The target is an aminoglycoside N3'-acetyltransferase from Halobacteria: MSNVRLYAHAAQSLLREWSLKGVSGLVGGSAVERRRPAALRDALREFDADTVVVYAGLSDVAAAFGGDPYERLRDALVAEFDAVLTPGFTFSFRRTGIVDLDRALPETGTFGRRFLADAAFRTDDPVFSLLGAGDFAFATDGTDRSYGPDGYWAELHDRDVLYLNVGTGRFRCSAFHLAEVRHRVPYVSETELSGLVKRNGDVRRVAHRIPTDDRYRRFARRKVRADLGDALTDASVGDVRIQGCRASDVDALLDDRLSEDEYYLVSR

The starting design is a 73-residue minibinder: QNYDNLTPPEYQATFKRFRDQLVEALNNIDDARAQELYLILKRMLRRYETPIPAARGIRFLRDLIAIKQAERA

This is the structural model for those sequences.
């Protein structure tokens, strides 16, 4: 879908929402009250940013608003933010070394899978691509290293984008991989993947480097979220938790903590 | 042959090797060998990948073959 059609659709949806009345209902032994669709956009207004990188879980959005939770969240995001990006990750490239970036569904969940159809662009990273819509264009044109200093993620941090989590159980932020590479943490090395990437109807051979954890450690996401403190903006609509943090604030925390503990980002 | 009992590292290495052999067969216009390798790779995707990556990988292989055959004109 083109940016013009996507943003025009979001504007029309918001206008229709203002004309609707809320309806309350009871189901069994519990009260179920659906939120006005505008309440989601109202909560998003607490996040002062032009460009967001979104991580979303749709279950709580569905419970809170009815209708299609993807379309509800998409329309609210594009109405509030000038540009919306989301990970388009394709982890299967690590196993097979083949990917069609024109068609491959993100392996990051339903929001990303649905966003593929609405995105105006996808970056050319065979594992850690970004999907985007709105008033945004990368200056970076190609990469052979997912989290290198001249790559797409480094550019997002140079622009100080907002990392936004909607309805996630833990604060997700791909900046953690960027920090691991920048700080040369002892448990990560870069693995070169030789493979074939189909993009714009053409197939190219690539040699692409990704960070690889030597013991498959999990990120200590709860610790990082707690340590962000006041840098984390926190809002809610019913059970939908919305959390946001600027890339620069994540960088400041991680630079400070990794200088004292090279394992800060992971559970030992 | 029997590629049904590979460990994850064996699967990944074997798939990548046969992928490269498929490209070579297509470049050499060895269509019988290319078809044989396609069927092996398709079976491996169905065996070792979850349904979505498997289906997308199979489509990629078909598109690769079509692109390489079109380049012969």
């Amino acid at each position: 879908m083109s940016n013009v059609r996507l943003y025009a659709h979001a504007a029309q949806s918001l206008l229709r929402e203002w004309s609707l009345k809320g309806v309350s209902g009871l189901v069994g032994g519990s009260a179920v009250e659906r939120r006005r669709p505008a309440a989601l956009r109202d909560a998003l207004r607490e996040f002062d940013a032009d460009t967001v990188v979104v991580y979303a879980g749709l279950s709580d959005v569905a419970a809170a608003f009815g209708g299609d939770p993807y379309e509800r969240l998409r329309d609210a995001l594009v109405a509030e933010f000038d540009a919306v990006l989301t990970p388009g990750f394709t982890f299967s490239f690590r196993r097979t070394g083949i990917v069609d970036l024109d068609r491959a569904l993100p392996e990051t969940g339903t929001f990303g899978r649905r966003f593929l159809a609405d995105a105006a662009f996808r970056t050319d990273d065979p594992v850690f691509s970004l999907l985007g819509a709105g008033d945004f264009a990368f200056a970076t044109d190609g990469t052979d290293r997912s989290y290198g200093p001249d790559g797409y993620w480094a550019e997002l941090h140079d622009r100080d984008v907002l990392y936004l989590n909607v309805g996630t159980g833990r604060f997700r932020c791909s900046a953690f991989h960027l920090a691991e590479v920048r700080h040369r943490v002892p448990y990560v090395s870069e693995t070169e993947l030789s493979g074939l990437v189909k993009r714009n109807g053409d197939v190219r051979r690539v040699a692409h480097r990704i960070p690889t954890d030597d013991r498959y450690r999990r990120f200590a996401r709860r610790k990082v979220r707690a340590d962000l403190g006041d840098a984390l903006t926190d809002a809610s609509v019913g059970d939908v938790r919305i959390q946001g943090c600027r890339a620069s604030d994540v960088d400041a925390l991680l630079d400070d903590r990794l200088s004292e503990d090279e394992y800060y980002l992971v559970s030992r | 042959q029997n590629y049904d009992n590979l460990t994850p590292p064996e699967y990944q290495a074997t798939f990548k090797r046969f992928r490269d052999q498929l490209v070579e067969a297509l470049n050499n216009i060895d269509d019988a060998r290319a078809q044989e390798l396609y069927l092996i790779l398709k079976r491996m995707l169905r065996r070792y990948e979850t349904p979505i990556p498997a289906a997308r990988g199979i489509r990629f292989l078909r598109d690769l073959i079509a692109i390489k055959q079109a380049e012969r004109a």

The site spans two stretches of the target, Ser92 to Leu105 and Ser194 to Arg205. Its strands present hydrophobic side chains, including Ile98, Leu196 and Val203, among charged ones such as Arg95, Arg103 and Lys198. The binder faces them mainly with helices 1 and 3. All structures here are computed, so every effect on binding is a prediction rather than a measurement.

Problem 1. Binder residues Phe18, in helix 1, and Ile29, in a loop, have no consistent target contact, while Ile67, in helix 3, rests against the target's Lys198. What do F18L, I29G and I67M do together?

Solution. Predicted affinity is higher, and this mutant becomes the working design. Met67 lies against the target's Asp202 and Val203, while Leu18 and Gly29 stay out of contact. Binder Pro53 now meets target Ser92, and binder Asp63 loses its packing against Lys198. Flexible methionine may fit this edge better, but no single mutation can be credited.

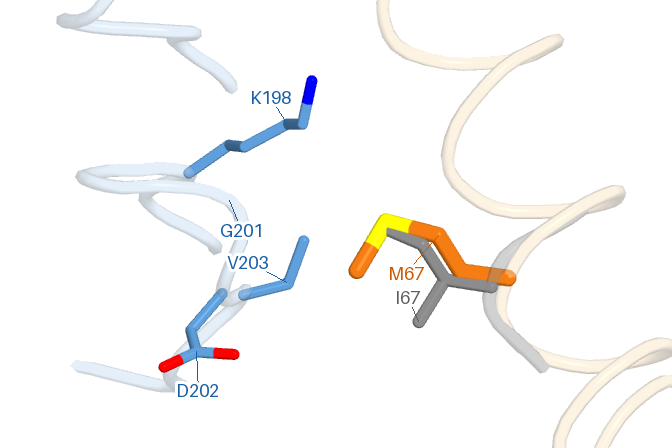
I67M, with the old side chain in gray, the new one in orange, and target residues Lys198, Gly201, Asp202 and Val203 in blue. These views use one predicted model apiece and draw its polar contacts as dashes; the discussion ignores those that don't recur across predictions.

Problem 2. Leu64, in binder helix 3, grazes the target's Leu196 and Val203. How does L64D fare?

Solution. It is expected to be a much weaker binder, so Leu64 stays. The mutant cannot be reliably placed on the target. Aspartate probably pays heavily for shedding water beside hydrophobic neighbors that offer its charge no partner.

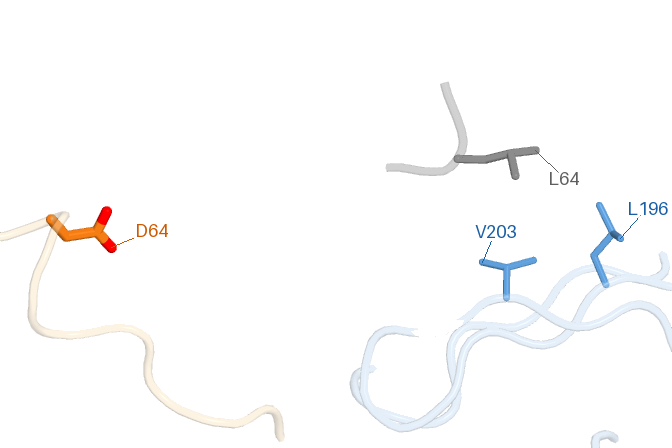
L64D laid onto the working design's pose, beside target Leu196 and Val203.

Problem 3. Arg19, in binder helix 1, hydrogen-bonds to the target backbone at Thr96, Gly97 and Ser194. It also lies against Ile98 and Leu196, close to the like-charged Arg205. What follows from R19A?

Solution. Predicted affinity is far lower, and Arg19 is kept. No dependable binding arrangement emerges. Alanine can neither form those side-chain hydrogen bonds nor cover as much surface, which likely outweighs any relief from charge repulsion.

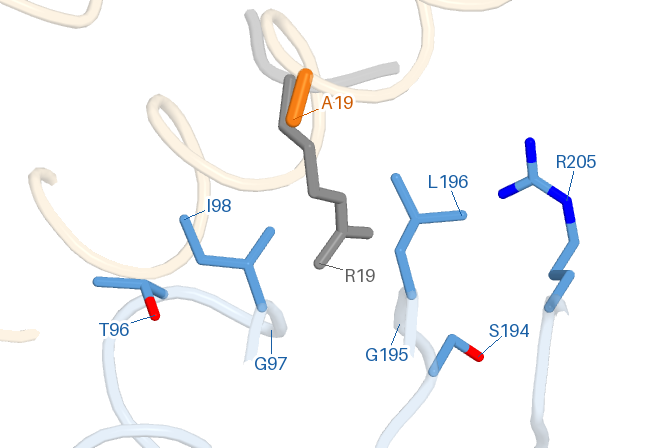
R19A among target residues including Thr96, Gly97, Ile98, Ser194 and Leu196.

Problem 4. The binder's Asp20 (helix 1) and Glu49 (a loop) form salt bridges with target Arg205 and Arg95, respectively. Its Phe60 (helix 3) nestles against target Ile98, Val99, Asp100, Leu196 and Lys198. What happens with D20Y, E49N and F60Y?

Solution. The combination is predicted to diminish binding greatly and is set aside. Its placement is uncertain. Removing the acidic partners of both arginines could be responsible, as could pushing a hydroxyl into a largely hydrophobic patch.

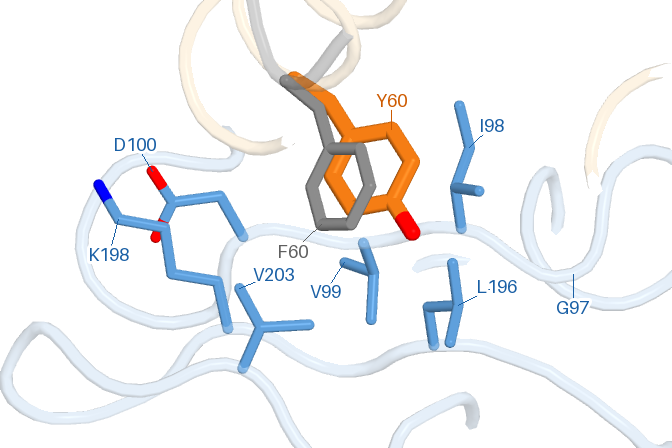
F60Y overlaid on the working design's pose, with target residues including Ile98, Val99, Leu196 and Lys198.

Problem 5. Met67, in binder helix 3, contacts the target's Asp202 and Val203. How does M67F compare?

Solution. This mutant is expected to be a weaker binder, so methionine remains. Phe67 gives up those contacts and only brushes target Gly201. A rigid ring may be unable to follow the surface as methionine does.

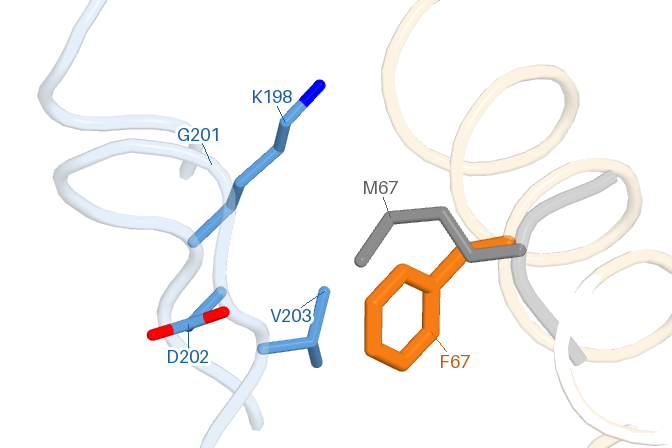
M67F near target Lys198, Gly201, Asp202 and Val203.

Problem 6. Binder Arg19 bonds to the target backbone, and Phe60 covers the patch around target Ile98. Arg56, in binder helix 3, hydrogen-bonds to the backbone of target Arg103 and touches Ala104 and Leu105. What is the effect of R19Q, R56L and F60D?

Solution. Predicted affinity is much lower, leaving the working design unchanged. There is no trustworthy model of the new contacts. Glutamine may be too short to replace Arg19, and aspartate seems ill suited to the hydrophobic patch, but the mutations cannot be judged separately.

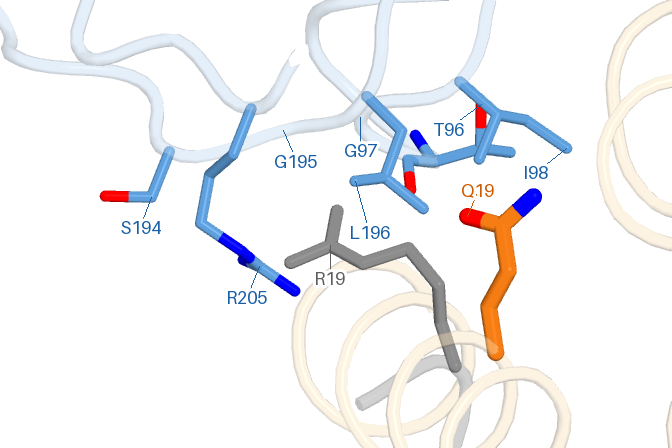
R19Q superimposed on the working design's pose, with target residues including Thr96, Gly97 and Ser194.

Problem 7. Leu45, in binder helix 2, makes only glancing contact with the target's Thr96. What does L45E do?

Solution. It is predicted to diminish binding sharply and is dropped. The mutant finds no convincing position on the target. So light a contact hardly explains this; leucine may instead support the binder's own helical packing, which a charge could disturb.

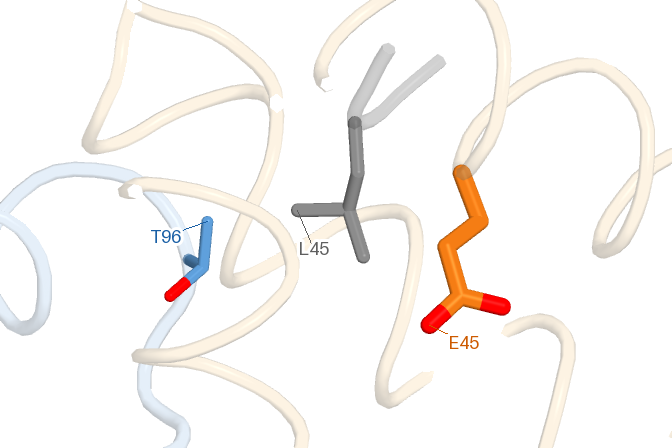
L45E laid onto the working design's pose, next to target Thr96.

Problem 8. Arg46, also in binder helix 2, has no lasting contact with the target. How does R46I fare?

Solution. The mutant is expected to be a stronger binder and becomes the working design. Ile46 has no lasting target contact either, so the contacts offer no explanation. An effect within the binder is possible.

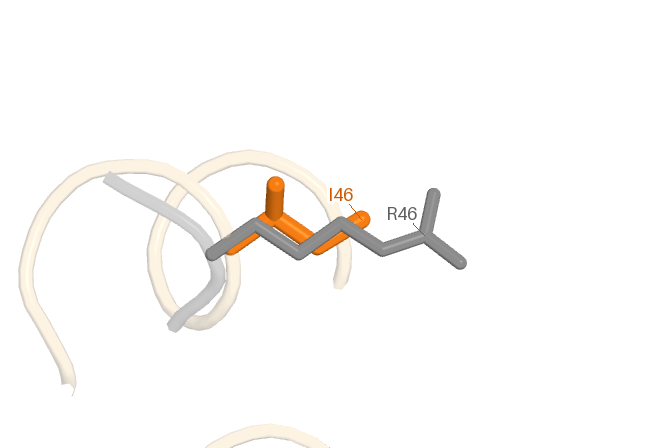
R46I, with no target residue near enough to be drawn.

Problem 9. In binder helix 1, Phe15 leans on target Thr96 and Ile98, and Arg19 bonds to the target backbone. In helix 3, Arg59 sits near the target's like-charged Arg103. What comes of F15V, R19Y and R59P?

Solution. Predicted affinity is far lower, and none of these mutations is kept. The bound arrangement is unresolved. Plausible causes include valine's shorter reach, the loss of arginine's hydrogen bonds at position 19, and proline's tendency to break helices.

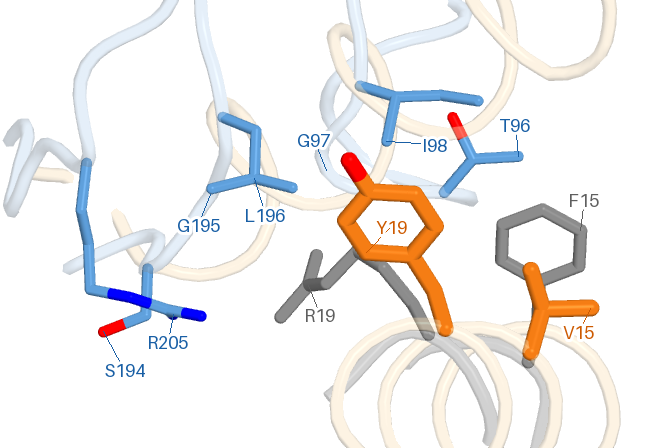
R19Y and F15V overlaid on the working design's pose, with target residues including Thr96, Ile98 and Ser194.

Problem 10. In the current working design, Arg56 of helix 3 only skims the target's Arg103 and Leu105. What does R56E change?

Solution. It is predicted to boost binding and joins the working design. Glu56 rests against target Ala104 and hydrogen-bonds to the backbone of Leu105. A carboxylate can accept a bond from a backbone NH, and its negative charge probably suits the neighborhood of Arg103 better.

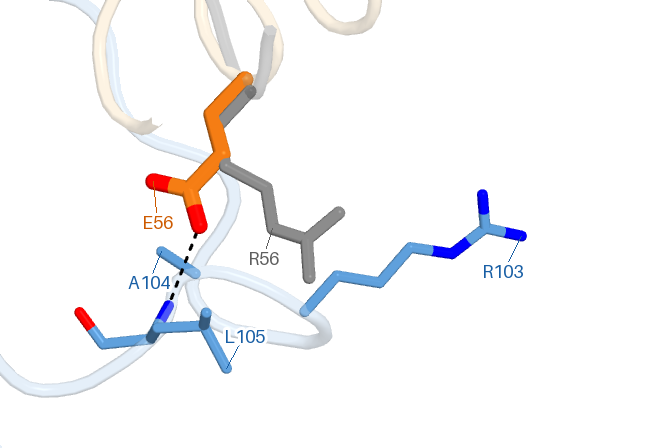
R56E beside target Arg103, Ala104 and Leu105.

Problem 11. Ile52, in binder helix 3, sits against the target's Leu105. How does I52V compare?

Solution. Predicted affinity is essentially unchanged, and the working design retains Ile52. Valine, one carbon smaller, makes only faint contact with Leu105, suggesting that close packing here contributes little.

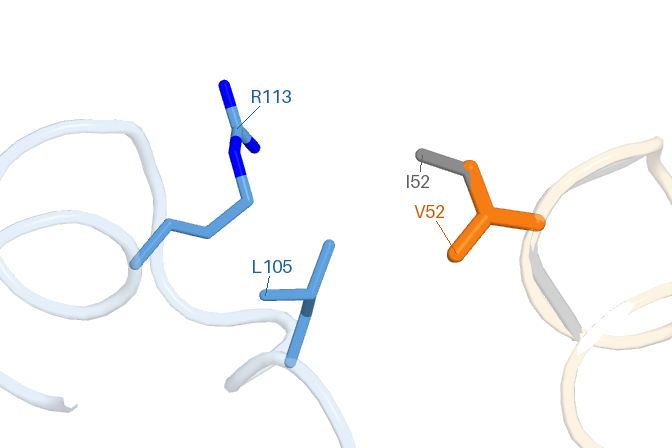
I52V with target Leu105 and Arg113.

Problem 12. In binder helix 1, Tyr11 grazes target Arg95 and Thr96, and Phe15 contacts Thr96 and Ile98. In helix 3, Met67 meets target Asp202 and Val203. What results from Y11L, F15Q and M67K?

Solution. The mutant is expected to be a weaker binder and is not carried forward. Leu11 touches target Arg95, while Gln15 and Lys67 hydrogen-bond to the target backbone at Arg95 and Gly201, respectively. Among other shifts, binder Gln12 loses Arg95, and binder Lys16 trades Arg94 and Arg95 for Ser194. The new hydrogen bonds may not repay the lost hydrophobic packing, though each mutation's share is unknown.

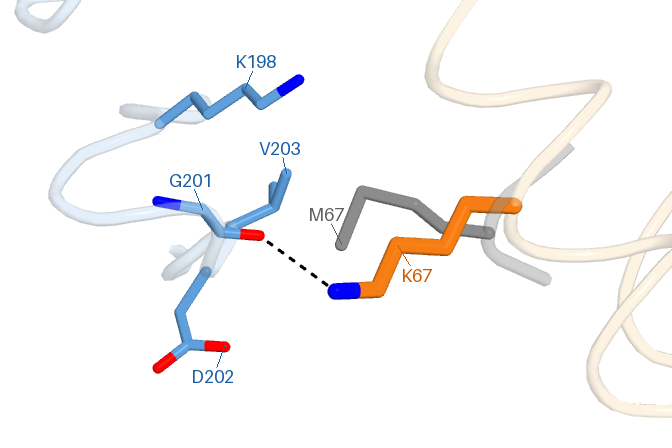
M67K near target Lys198, Gly201, Asp202 and Val203.

Problem 13. Phe60, in binder helix 3, now contacts the target's Ile98, Val99, Asp100, Leu196, Lys198 and Val203. What does F60E do?

Solution. It is predicted to diminish binding severely, so Phe60 stays. No reliable complex is obtained. Glutamate likely leaves the hydrophobic patch poorly covered while bringing a negative charge near Asp100.

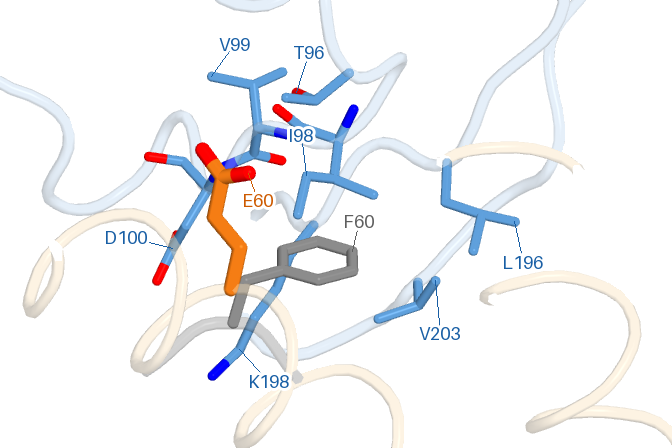
F60E superimposed on the working design's pose, with target residues including Ile98, Asp100, Leu196 and Val203.

Problem 14. Glu49, in a binder loop, lies along the target's Arg95 and forms a salt bridge with it. How does E49Y fare?

Solution. Predicted affinity is lower, and Glu49 is retained. Tyr49 touches target Arg95 and Thr96 but cannot form the salt bridge, and binder Ile52 loses contact with target Leu105. Charge pairing appears more valuable here than aromatic bulk.

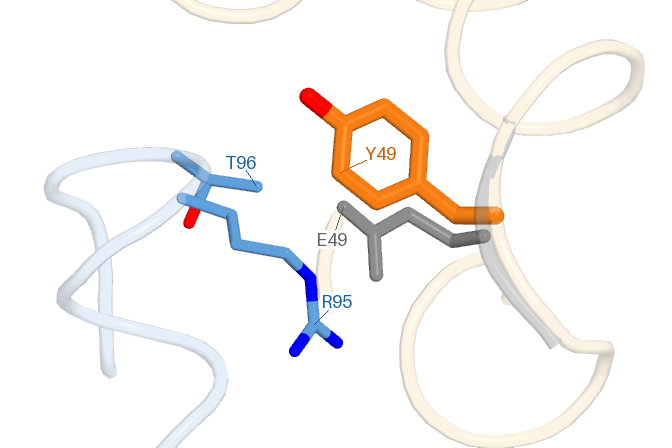
E49Y beside target Arg95 and Thr96.

The best design of the series carries F18L, I29G, R46I, R56E and I67M, and its predicted affinity is far higher than that of the start: QNYDNLTPPEYQATFKRLRDQLVEALNNGDDARAQELYLILKRMLIRYETPIPAAEGIRFLRDLIAMKQAERA

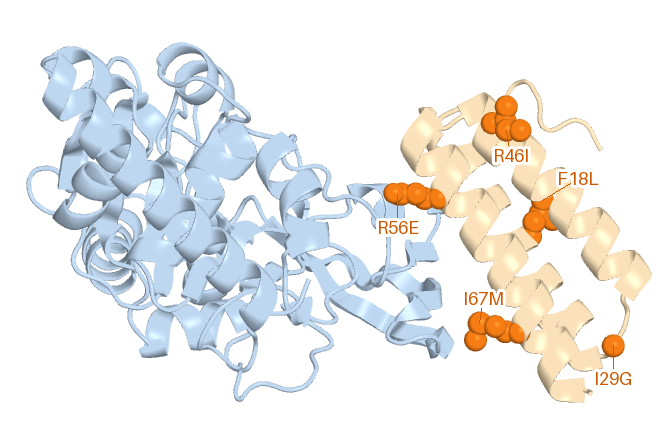
The final complex, with the target in pale blue, the binder in pale orange, and side chains that differ from the start as orange spheres.

The predictions favor a binder anchored by arginine at 19, bonding to the target backbone, and phenylalanine at 60, covering the patch around target Ile98 and Leu196. Binder Phe15 and Leu64 extend that hydrophobic cover, although position 15 is only varied alongside others. Around the rim, they favor glutamate at 49 for target Arg95, glutamate at 56 for the backbone of target Leu105, and methionine over phenylalanine at 67. Position 52 accepts isoleucine or valine. In helix 2, Leu45 and Ile46 are preferred despite little or no target contact.

The predictions argue against acidic side chains at 45, 60 or 64, against trimming Arg19 to alanine, and against exchanging the salt bridge at 49 for an aromatic ring.